Interviewer: The target is a BLUF domain-containing protein from Salinicola: MPERLRKLVYLSHATLGVEMRLLLPEVEDILATSRRRNAESGVTGALMFNHGYFAQVLEGRQDALEATFERIQMDERHDHVSILAYDIVPRRVFESWSMGWVGNDDGQTAGTFAGLTERVDRQTRELAGERIYSLLCRRMHDGGA

The starting minibinder is: MRRRDDENAAATIRLALLLYDSLRRRGIDVTLNIFLNEDAIEITAYKGGRVRTHTFFFRSRRR

Backbone model:
């Protein structure tokens, strides 16, 4: 029987520093590997790096997401990985992208991410996951609304 | 209690346990802590003198 579609939302702290220009080769490697492996496993999503933080949404069947995320969690280019949501969803919102890139933001999201690296109450964590999901979705579809 | 929320919480807990098992199978020293007041599971891995933390937030049933 068909497995349900899930989204996985996480935030992490990059170990590579905060400046995008110095990180581009590493980010390009992450994207190339993710796009290849995601296409092979039916995973879609988007990745954002902003001011020292990675934020990512992944979509797919549960077994594919679990295998993909194991690899992601072993990657030493980030740490302090916080899984904010792993929820059943009715449809993909990043279907066109094996891994979309929501690159440099003018710092408007930096404060949002920084507040999320600490353990906070349940309501704040739930809102953070929804905000990241909505932000990445908007950026991939609207191109900067 | 929402049935979808329980199912998602169970899946998140399973994701954390899968990571724990994977790290142990690789010979990595790992601890797992549950913080029920914060609806979180924290997995701490010790490798090569480094400490890496993974935190899994889940929605608990209303109490």
């Amino acid at each position: 029987m068909p497995e349900r579609l899930r989204k996985l939302v996480y935030l992490s702290h990059a170990t590579l520093g905060v400046e995008m220009r110095l990180l581009l080769p590493e980010v390009e490697d992450i994207l190339a590997t993710s796009r290849r492996r995601n296409a092979e496993s039916g995973v879609t999503g988007a990745l954002m790096f902003n001011h020292g933080y990675f934020a990512q949404v992944l979509e797919g069947r549960q077994d594919a997401l679990e295998a993909t995320f194991e690899r992601i969690q072993m990657d030493e280019r980030h740490d302090h990985v916080s899984i904010l949501a792993y929820d059943i969803v009715p449809r993909r919102v990043f279907e066109s992208w094996s891994m979309g890139w929501v690159g440099n933001d003018d710092g408007q999201t930096a404060g949002t991410f920084a507040g999320l690296t600490e353990r906070v109450d349940r309501q704040t964590r739930e809102l953070a996951g929804e905000r990241i999901y909505s932000l990445l979705c908007r950026r991939m579809h609207d191109g900067g609304a | 209690m929402r049935r979808r929320d329980d199912e998602n919480a169970a899946a998140t807990i399973r994701l954390a346990l899968l990571l724990y098992d994977s790290l142990r199978r690789r010979g990595i020293d790992v601890t797992l802590n549950i913080f029920l007041n914060e609806d979180a599971i924290e997995i701490t891995a010790y490798k090569g003198g480094r400490v890496r933390t993974h935190t899994f937030f889940f929605r608990s049933r209303r109490r």

All structures here are computed, and every effect on binding is a prediction rather than a measurement.

The first mutation is H54F. On the binder's third strand, H54 rests against target Q73 and V81. Is this variant worth pursuing for binding?

Designer: Yes, it is predicted to bind far better and becomes the current lead. F54 touches the same residues, while binder L19 gains contact with target F69. Phenylalanine may fit more snugly here, though the contacts hardly explain so large a gain.

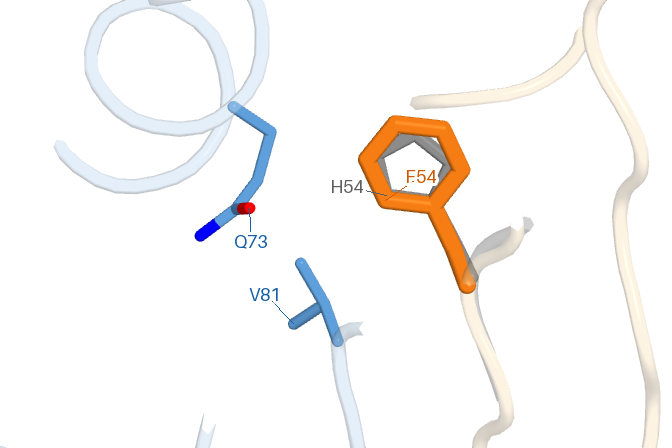
H54F beside target Q73 and V81, with the old side chain gray, the new one orange and target residues blue. The close-ups each come from a single predicted structure, whose polar contacts are dashed; the text goes by what most predictions agree on, which may be fewer bonds.

Interviewer: Does F54K, replacing that ring against target Q73 and V81 with lysine, weaken or strengthen binding?

Designer: It greatly weakens predicted binding, and the binder cannot be placed reliably. Burying a positive charge beside target V81 is probably costly.

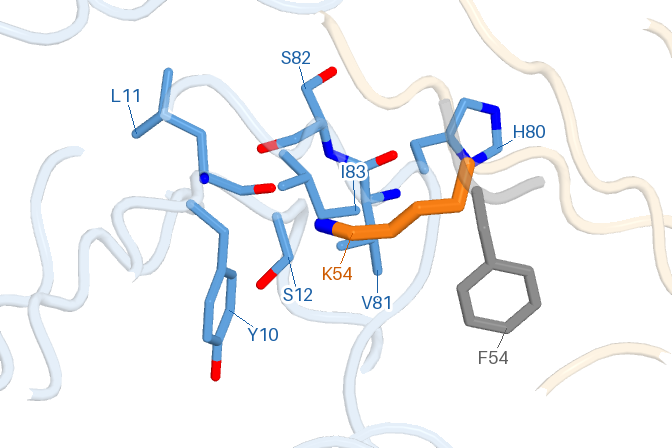
F54K overlaid on the earlier design's pose, near target H80, V81 and I83.

Interviewer: How would you describe the impact of F54Q at the same spot?

Designer: Negligible, most likely. In the model, Q54 keeps both contacts and adds a hydrogen bond to target Q73. An uncharged side chain seems to matter more than a ring. The current lead keeps F54.

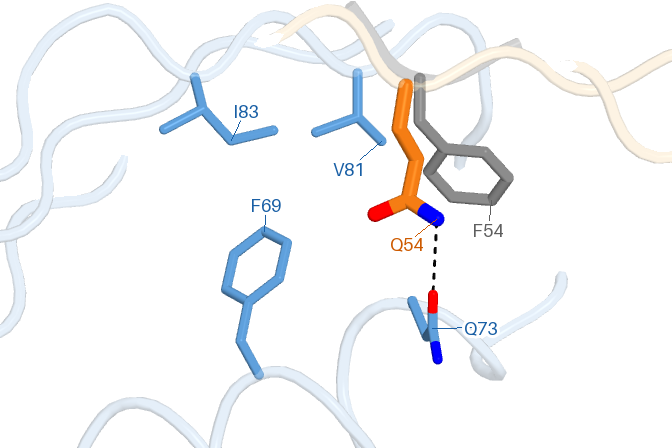
F54Q with target F69, Q73, V81 and I83.

Interviewer: On the same binder strand, R52 hydrogen-bonds to the target backbone at Q73, D75 and H78 and lies against E76 and D79. Evaluate R52D: better binder, worse binder, or equivalent?

Designer: A far worse binder by prediction, with no dependable bound arrangement. Aspartate cannot donate those hydrogen bonds, and this acidic target loop probably repels it.

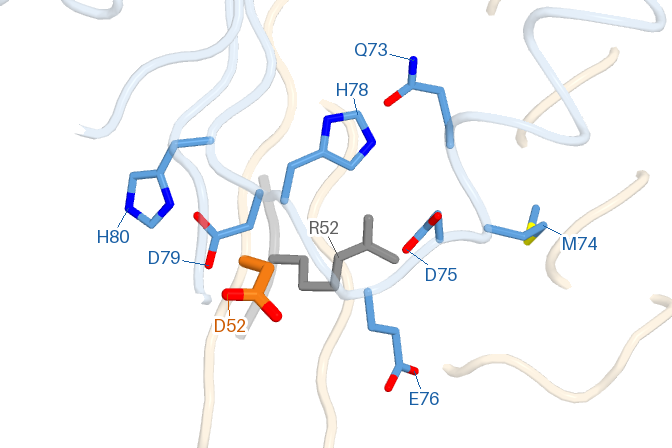
R52D overlaid on the earlier design's pose, near target Q73, D75, E76, H78 and D79.

Interviewer: In the binder's helix, E7 forms a salt bridge with target R4 and touches I88, while binder L18 meets target E66. Is a variant with both E7W and L18K worth pursuing?

Designer: No, it is expected to bind far worse. W7 lies against target R4 and I88 without the salt bridge, and K18 gains one with target E66. Binder R14, L19 and S22 each lose some packing, so the helix may sit less well. Neither mutation can be blamed alone.

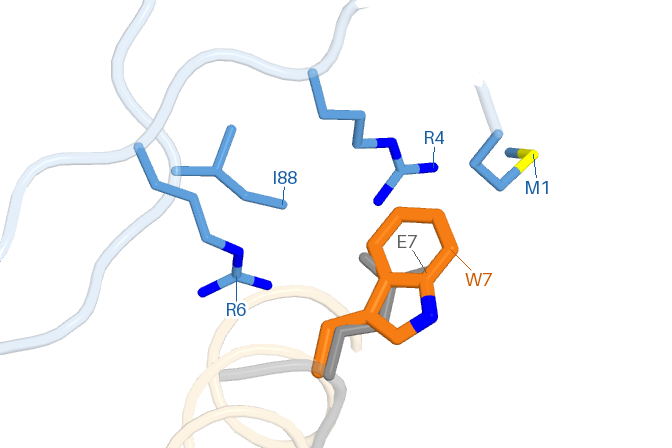
E7W with target R4, R6 and I88.

Interviewer: Binder L15, in the helix, nestles among target E66, F69 and Y86. Binder R50, on the third strand, pairs with target E76. Do L15Q and R50L together weaken or strengthen binding?

Designer: They sharply weaken predicted binding, leaving the binder's placement uncertain. Glutamine brings a polar group to an aromatic patch, and leucine cannot form the salt bridge. Either or both could be responsible.

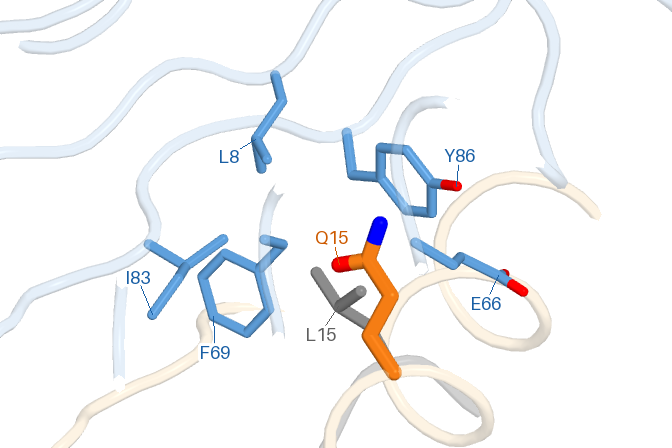
L15Q overlaid on the earlier design's pose, near target L8, E66, F69, I83 and Y86.

Interviewer: R50H with R52M replaces both binder arginines that grip the target loop around E76. How would you describe the impact?

Designer: Negative, most likely. In the model, H50 makes no lasting contact, and M52 only grazes target Q73, D75, H78 and D79. Binder S22 and R25 also lose their hold on target E70. The loop appears to favor positive hydrogen-bond donors, though the two effects cannot be separated.

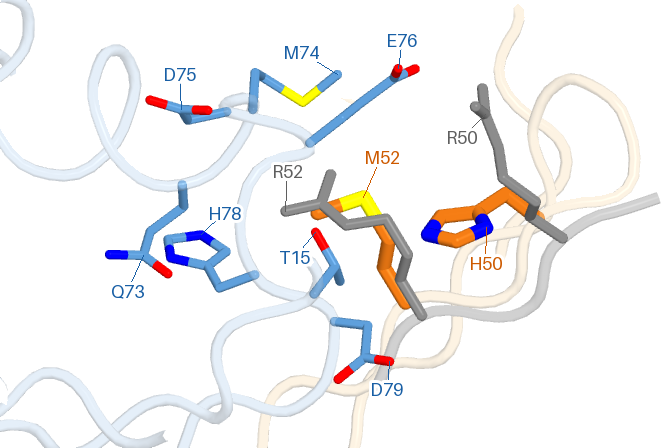
R50H and R52M with target Q73, D75, E76, H78 and D79.

Interviewer: A11, in the binder's helix, sits against target Y86. Is A11R a better binder, a worse one, or equivalent?

Designer: Far worse in the predictions, which yield no convincing complex. Alanine probably lets the helix approach target Y86 closely, leaving too little room for arginine.

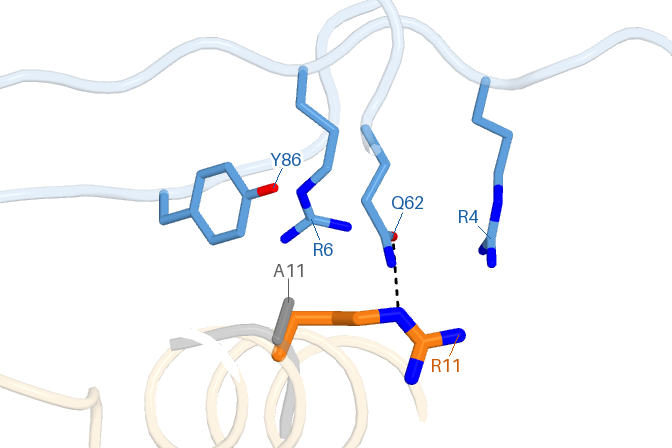
A11R with target R4, R6, Q62 and Y86.

Interviewer: Farther along that helix, S22 touches target E70 and hydrogen-bonds to it. Is the S22Y variant worth pursuing?

Designer: No, it is predicted to bind worse. Y22 lies against target E70 and M74, but the hydrogen bond goes. Binder L23 and R26 lose contact with target M74, and binder R25 loses its salt bridge to E70. The ring may crowd out its neighbors.

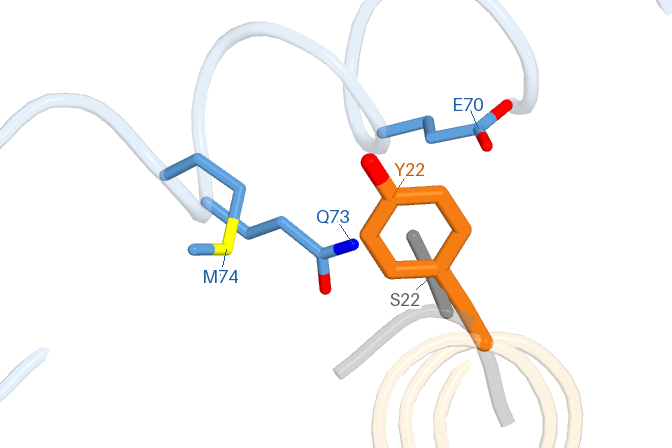
S22Y with target E70, Q73 and M74.

Interviewer: Binder N8, early in the helix, hydrogen-bonds to target R6 and the backbone of I88, and touches D87. Does N8K weaken or strengthen binding?

Designer: It weakens computed binding by a wide margin. K8 still touches target D87, but the hydrogen bonds disappear, as does the salt bridge from binder E7 to target R4. Asparagine's amide both donates and accepts hydrogen bonds, which likely suits this site. Lysine only donates, and brings a positive charge near target R6.

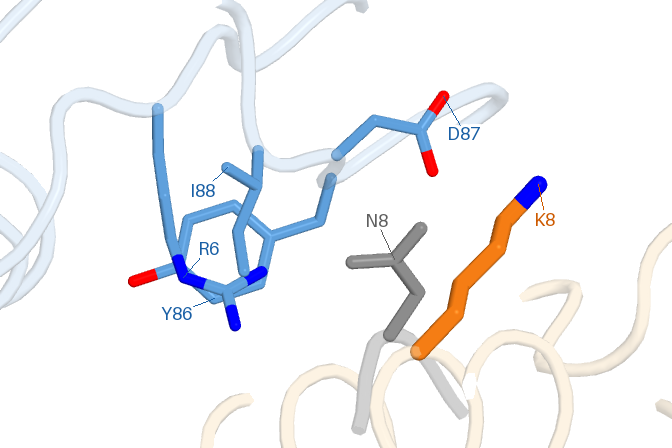
N8K with target R6, Y86, D87 and I88.

Interviewer: E42, on the binder's second strand, forms a salt bridge with target R119. What impact does E42D have?

Designer: A negligible one, by prediction. D42 keeps the salt bridge, perhaps because the long, flexible arginine can reach a shorter partner. The current lead retains E42.

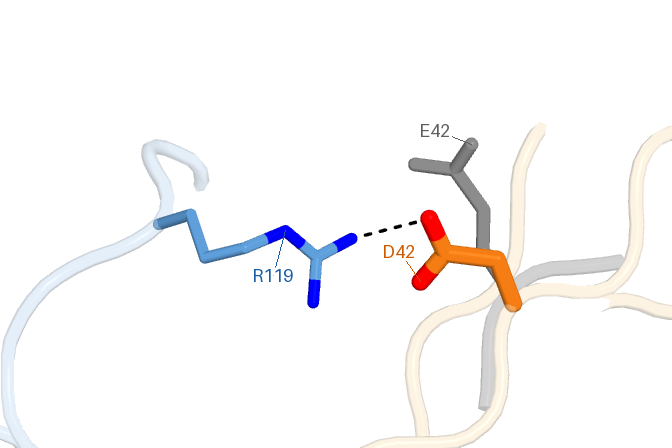
E42D with target R119.

Interviewer: Return to binder E7, which pairs with target R4 and touches I88. Evaluate E7Q: better, worse, or equivalent?

Designer: Equivalent in predicted binding, so E7 stays. Q7 still touches target I88 but gives up the salt bridge. That bridge therefore looks dispensable, and its loss alone is unlikely to explain the drop with E7W and L18K.

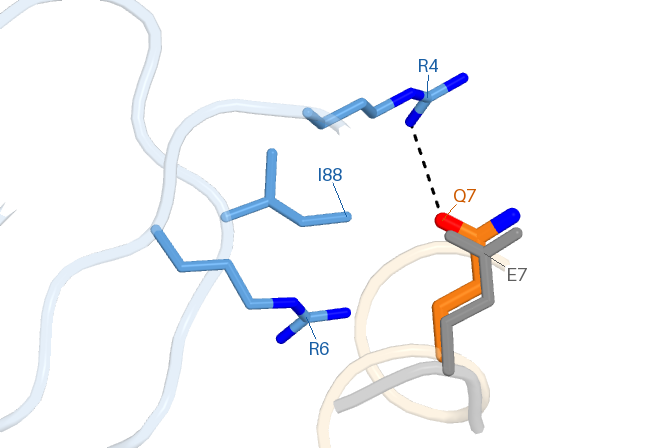
E7Q with target R4, R6 and I88.

Interviewer: L18F enlarges the binder helix residue that leans on target E66. Is it worth pursuing?

Designer: Not for binding, which is predicted to stay about the same, so L18 remains. F18 reaches target E70 as well as E66, but other contacts fall away, including a backbone hydrogen bond between binder T53 and target H80. The gains and losses may cancel.

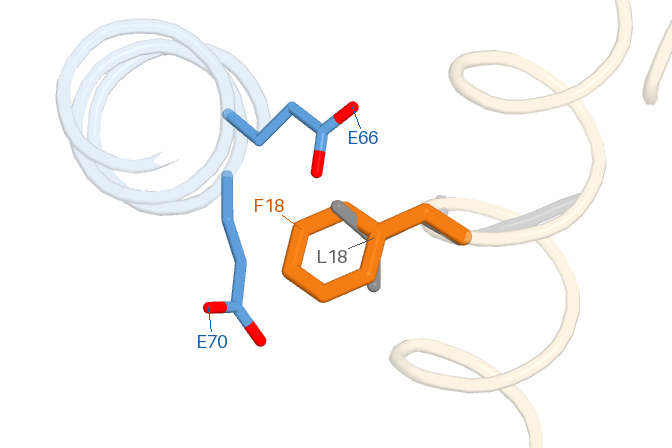
L18F with target E66 and E70.

Interviewer: F56, on the binder's third strand, lies against target F69 and I83. Does F56Y weaken or strengthen binding?

Designer: It strengthens predicted binding and joins H54F in the current lead. Y56 stays against target I83 and hydrogen-bonds to Q73. That bond from the added hydroxyl plausibly outweighs the contacts lost with target F69 and, along the binder's helix, with target E70.

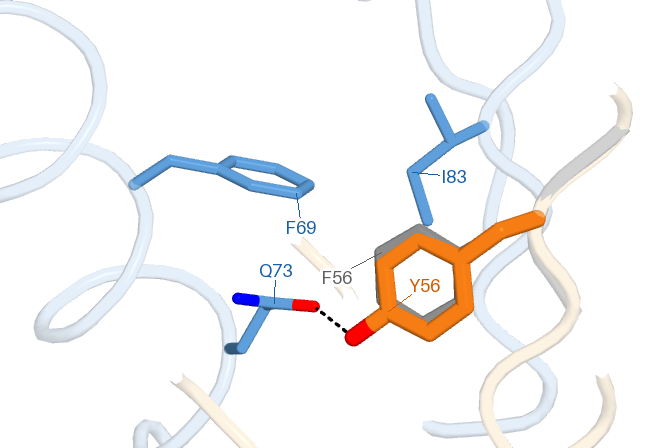
F56Y with target F69, Q73 and I83.

Interviewer: Binder L19, in the helix, now touches target Q73 and M74. Binder F57, on the third strand, pairs backbone to backbone with target I83 and contacts L84, R119 and R125. How would you describe the impact of L19Y with F57Y?

Designer: Positive, most likely: predicted binding improves, and both enter the current lead. Y19 keeps leucine's contacts, adds target E70 and hydrogen-bonds to the backbone of Q73. Y57 gives up only the contact with target R119 and gains hydrogen bonds to the backbone of E118 and V120. Each tyrosine seems to combine packing with a polar anchor, but their separate contributions are unknown.

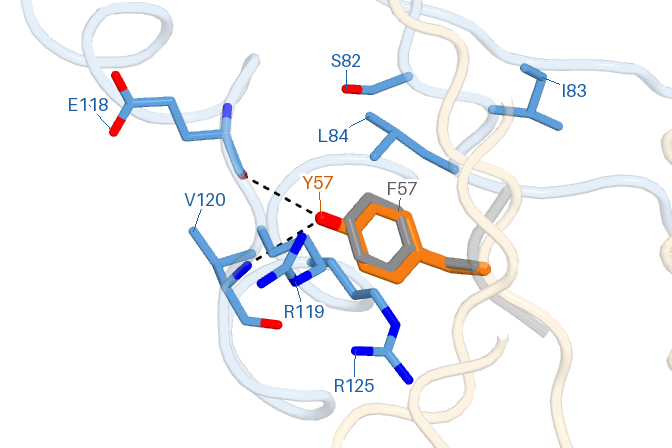
F57Y with target I83, L84, E118, R119, V120 and R125.

Interviewer: A11H puts histidine in place of the binder alanine against target Y86. Better binder, worse binder, or equivalent?

Designer: A far worse binder, according to the predictions. H11 touches target R6, Q62 and Y86 and even hydrogen-bonds to R6 and Q62, so the contacts alone do not explain the drop. Since arginine also fares badly here, the likeliest reading is that the position needs a small side chain.

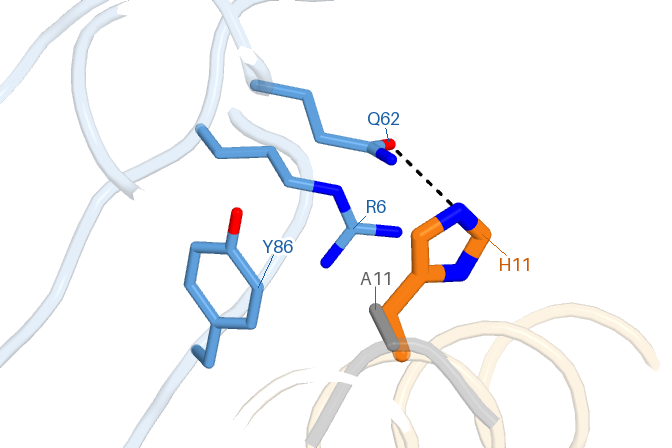
A11H with target R6, Q62 and Y86.

Interviewer: Which design comes out best overall?

Designer: The one carrying L19Y, H54F, F56Y and F57Y, which is predicted to bind far better than the start, with a confidently modeled interface. Its sequence is: MRRRDDENAAATIRLALLYYDSLRRRGIDVTLNIFLNEDAIEITAYKGGRVRTFTYYFRSRRR

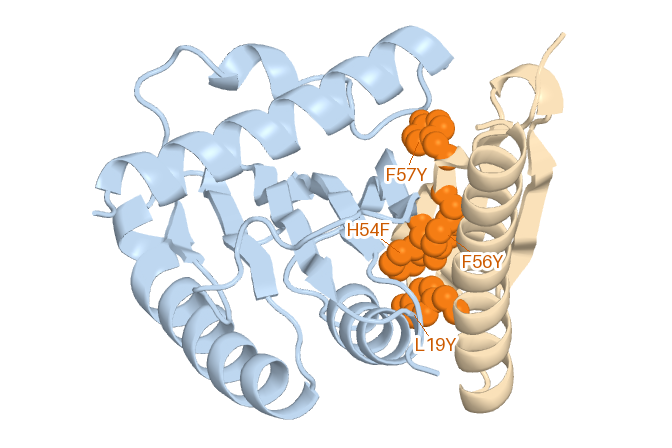
The whole final complex, with the target pale blue, the binder pale orange and side chains that differ from the start as orange spheres.

Interviewer: What does this target want from a binder?

Designer: The predictions favor a binder strand that pairs its backbone with target V81 and I83, next to a helix covering target F69 and Y86.

On that strand, they favor arginine at 52 for the target's acidic loop, and uncharged phenylalanine or glutamine at 54. Tyrosine suits 56, where it reaches target Q73. Tyrosines at binder 57 and 19, which reach the target backbone, are favored as a pair.

On the helix, they favor asparagine at 8 for its hydrogen bonds, small alanine at 11, and serine at 22 facing target E70. Hydrophobic leucine at 15 and arginine at strand position 50 also look worth keeping, though neither is changed alone. There is more freedom at binder 7, which accepts glutamine, at 18, which accepts phenylalanine, and at 42, where either acid pairs with target R119.

The predictions argue against bulk at binder 11 or 22, lysine at 8 or 54, an acid at 52, and E7W combined with L18K. Extra contacts alone are no guarantee: they seem to help where the new side chain fits without disturbing the close approach of helix and strand.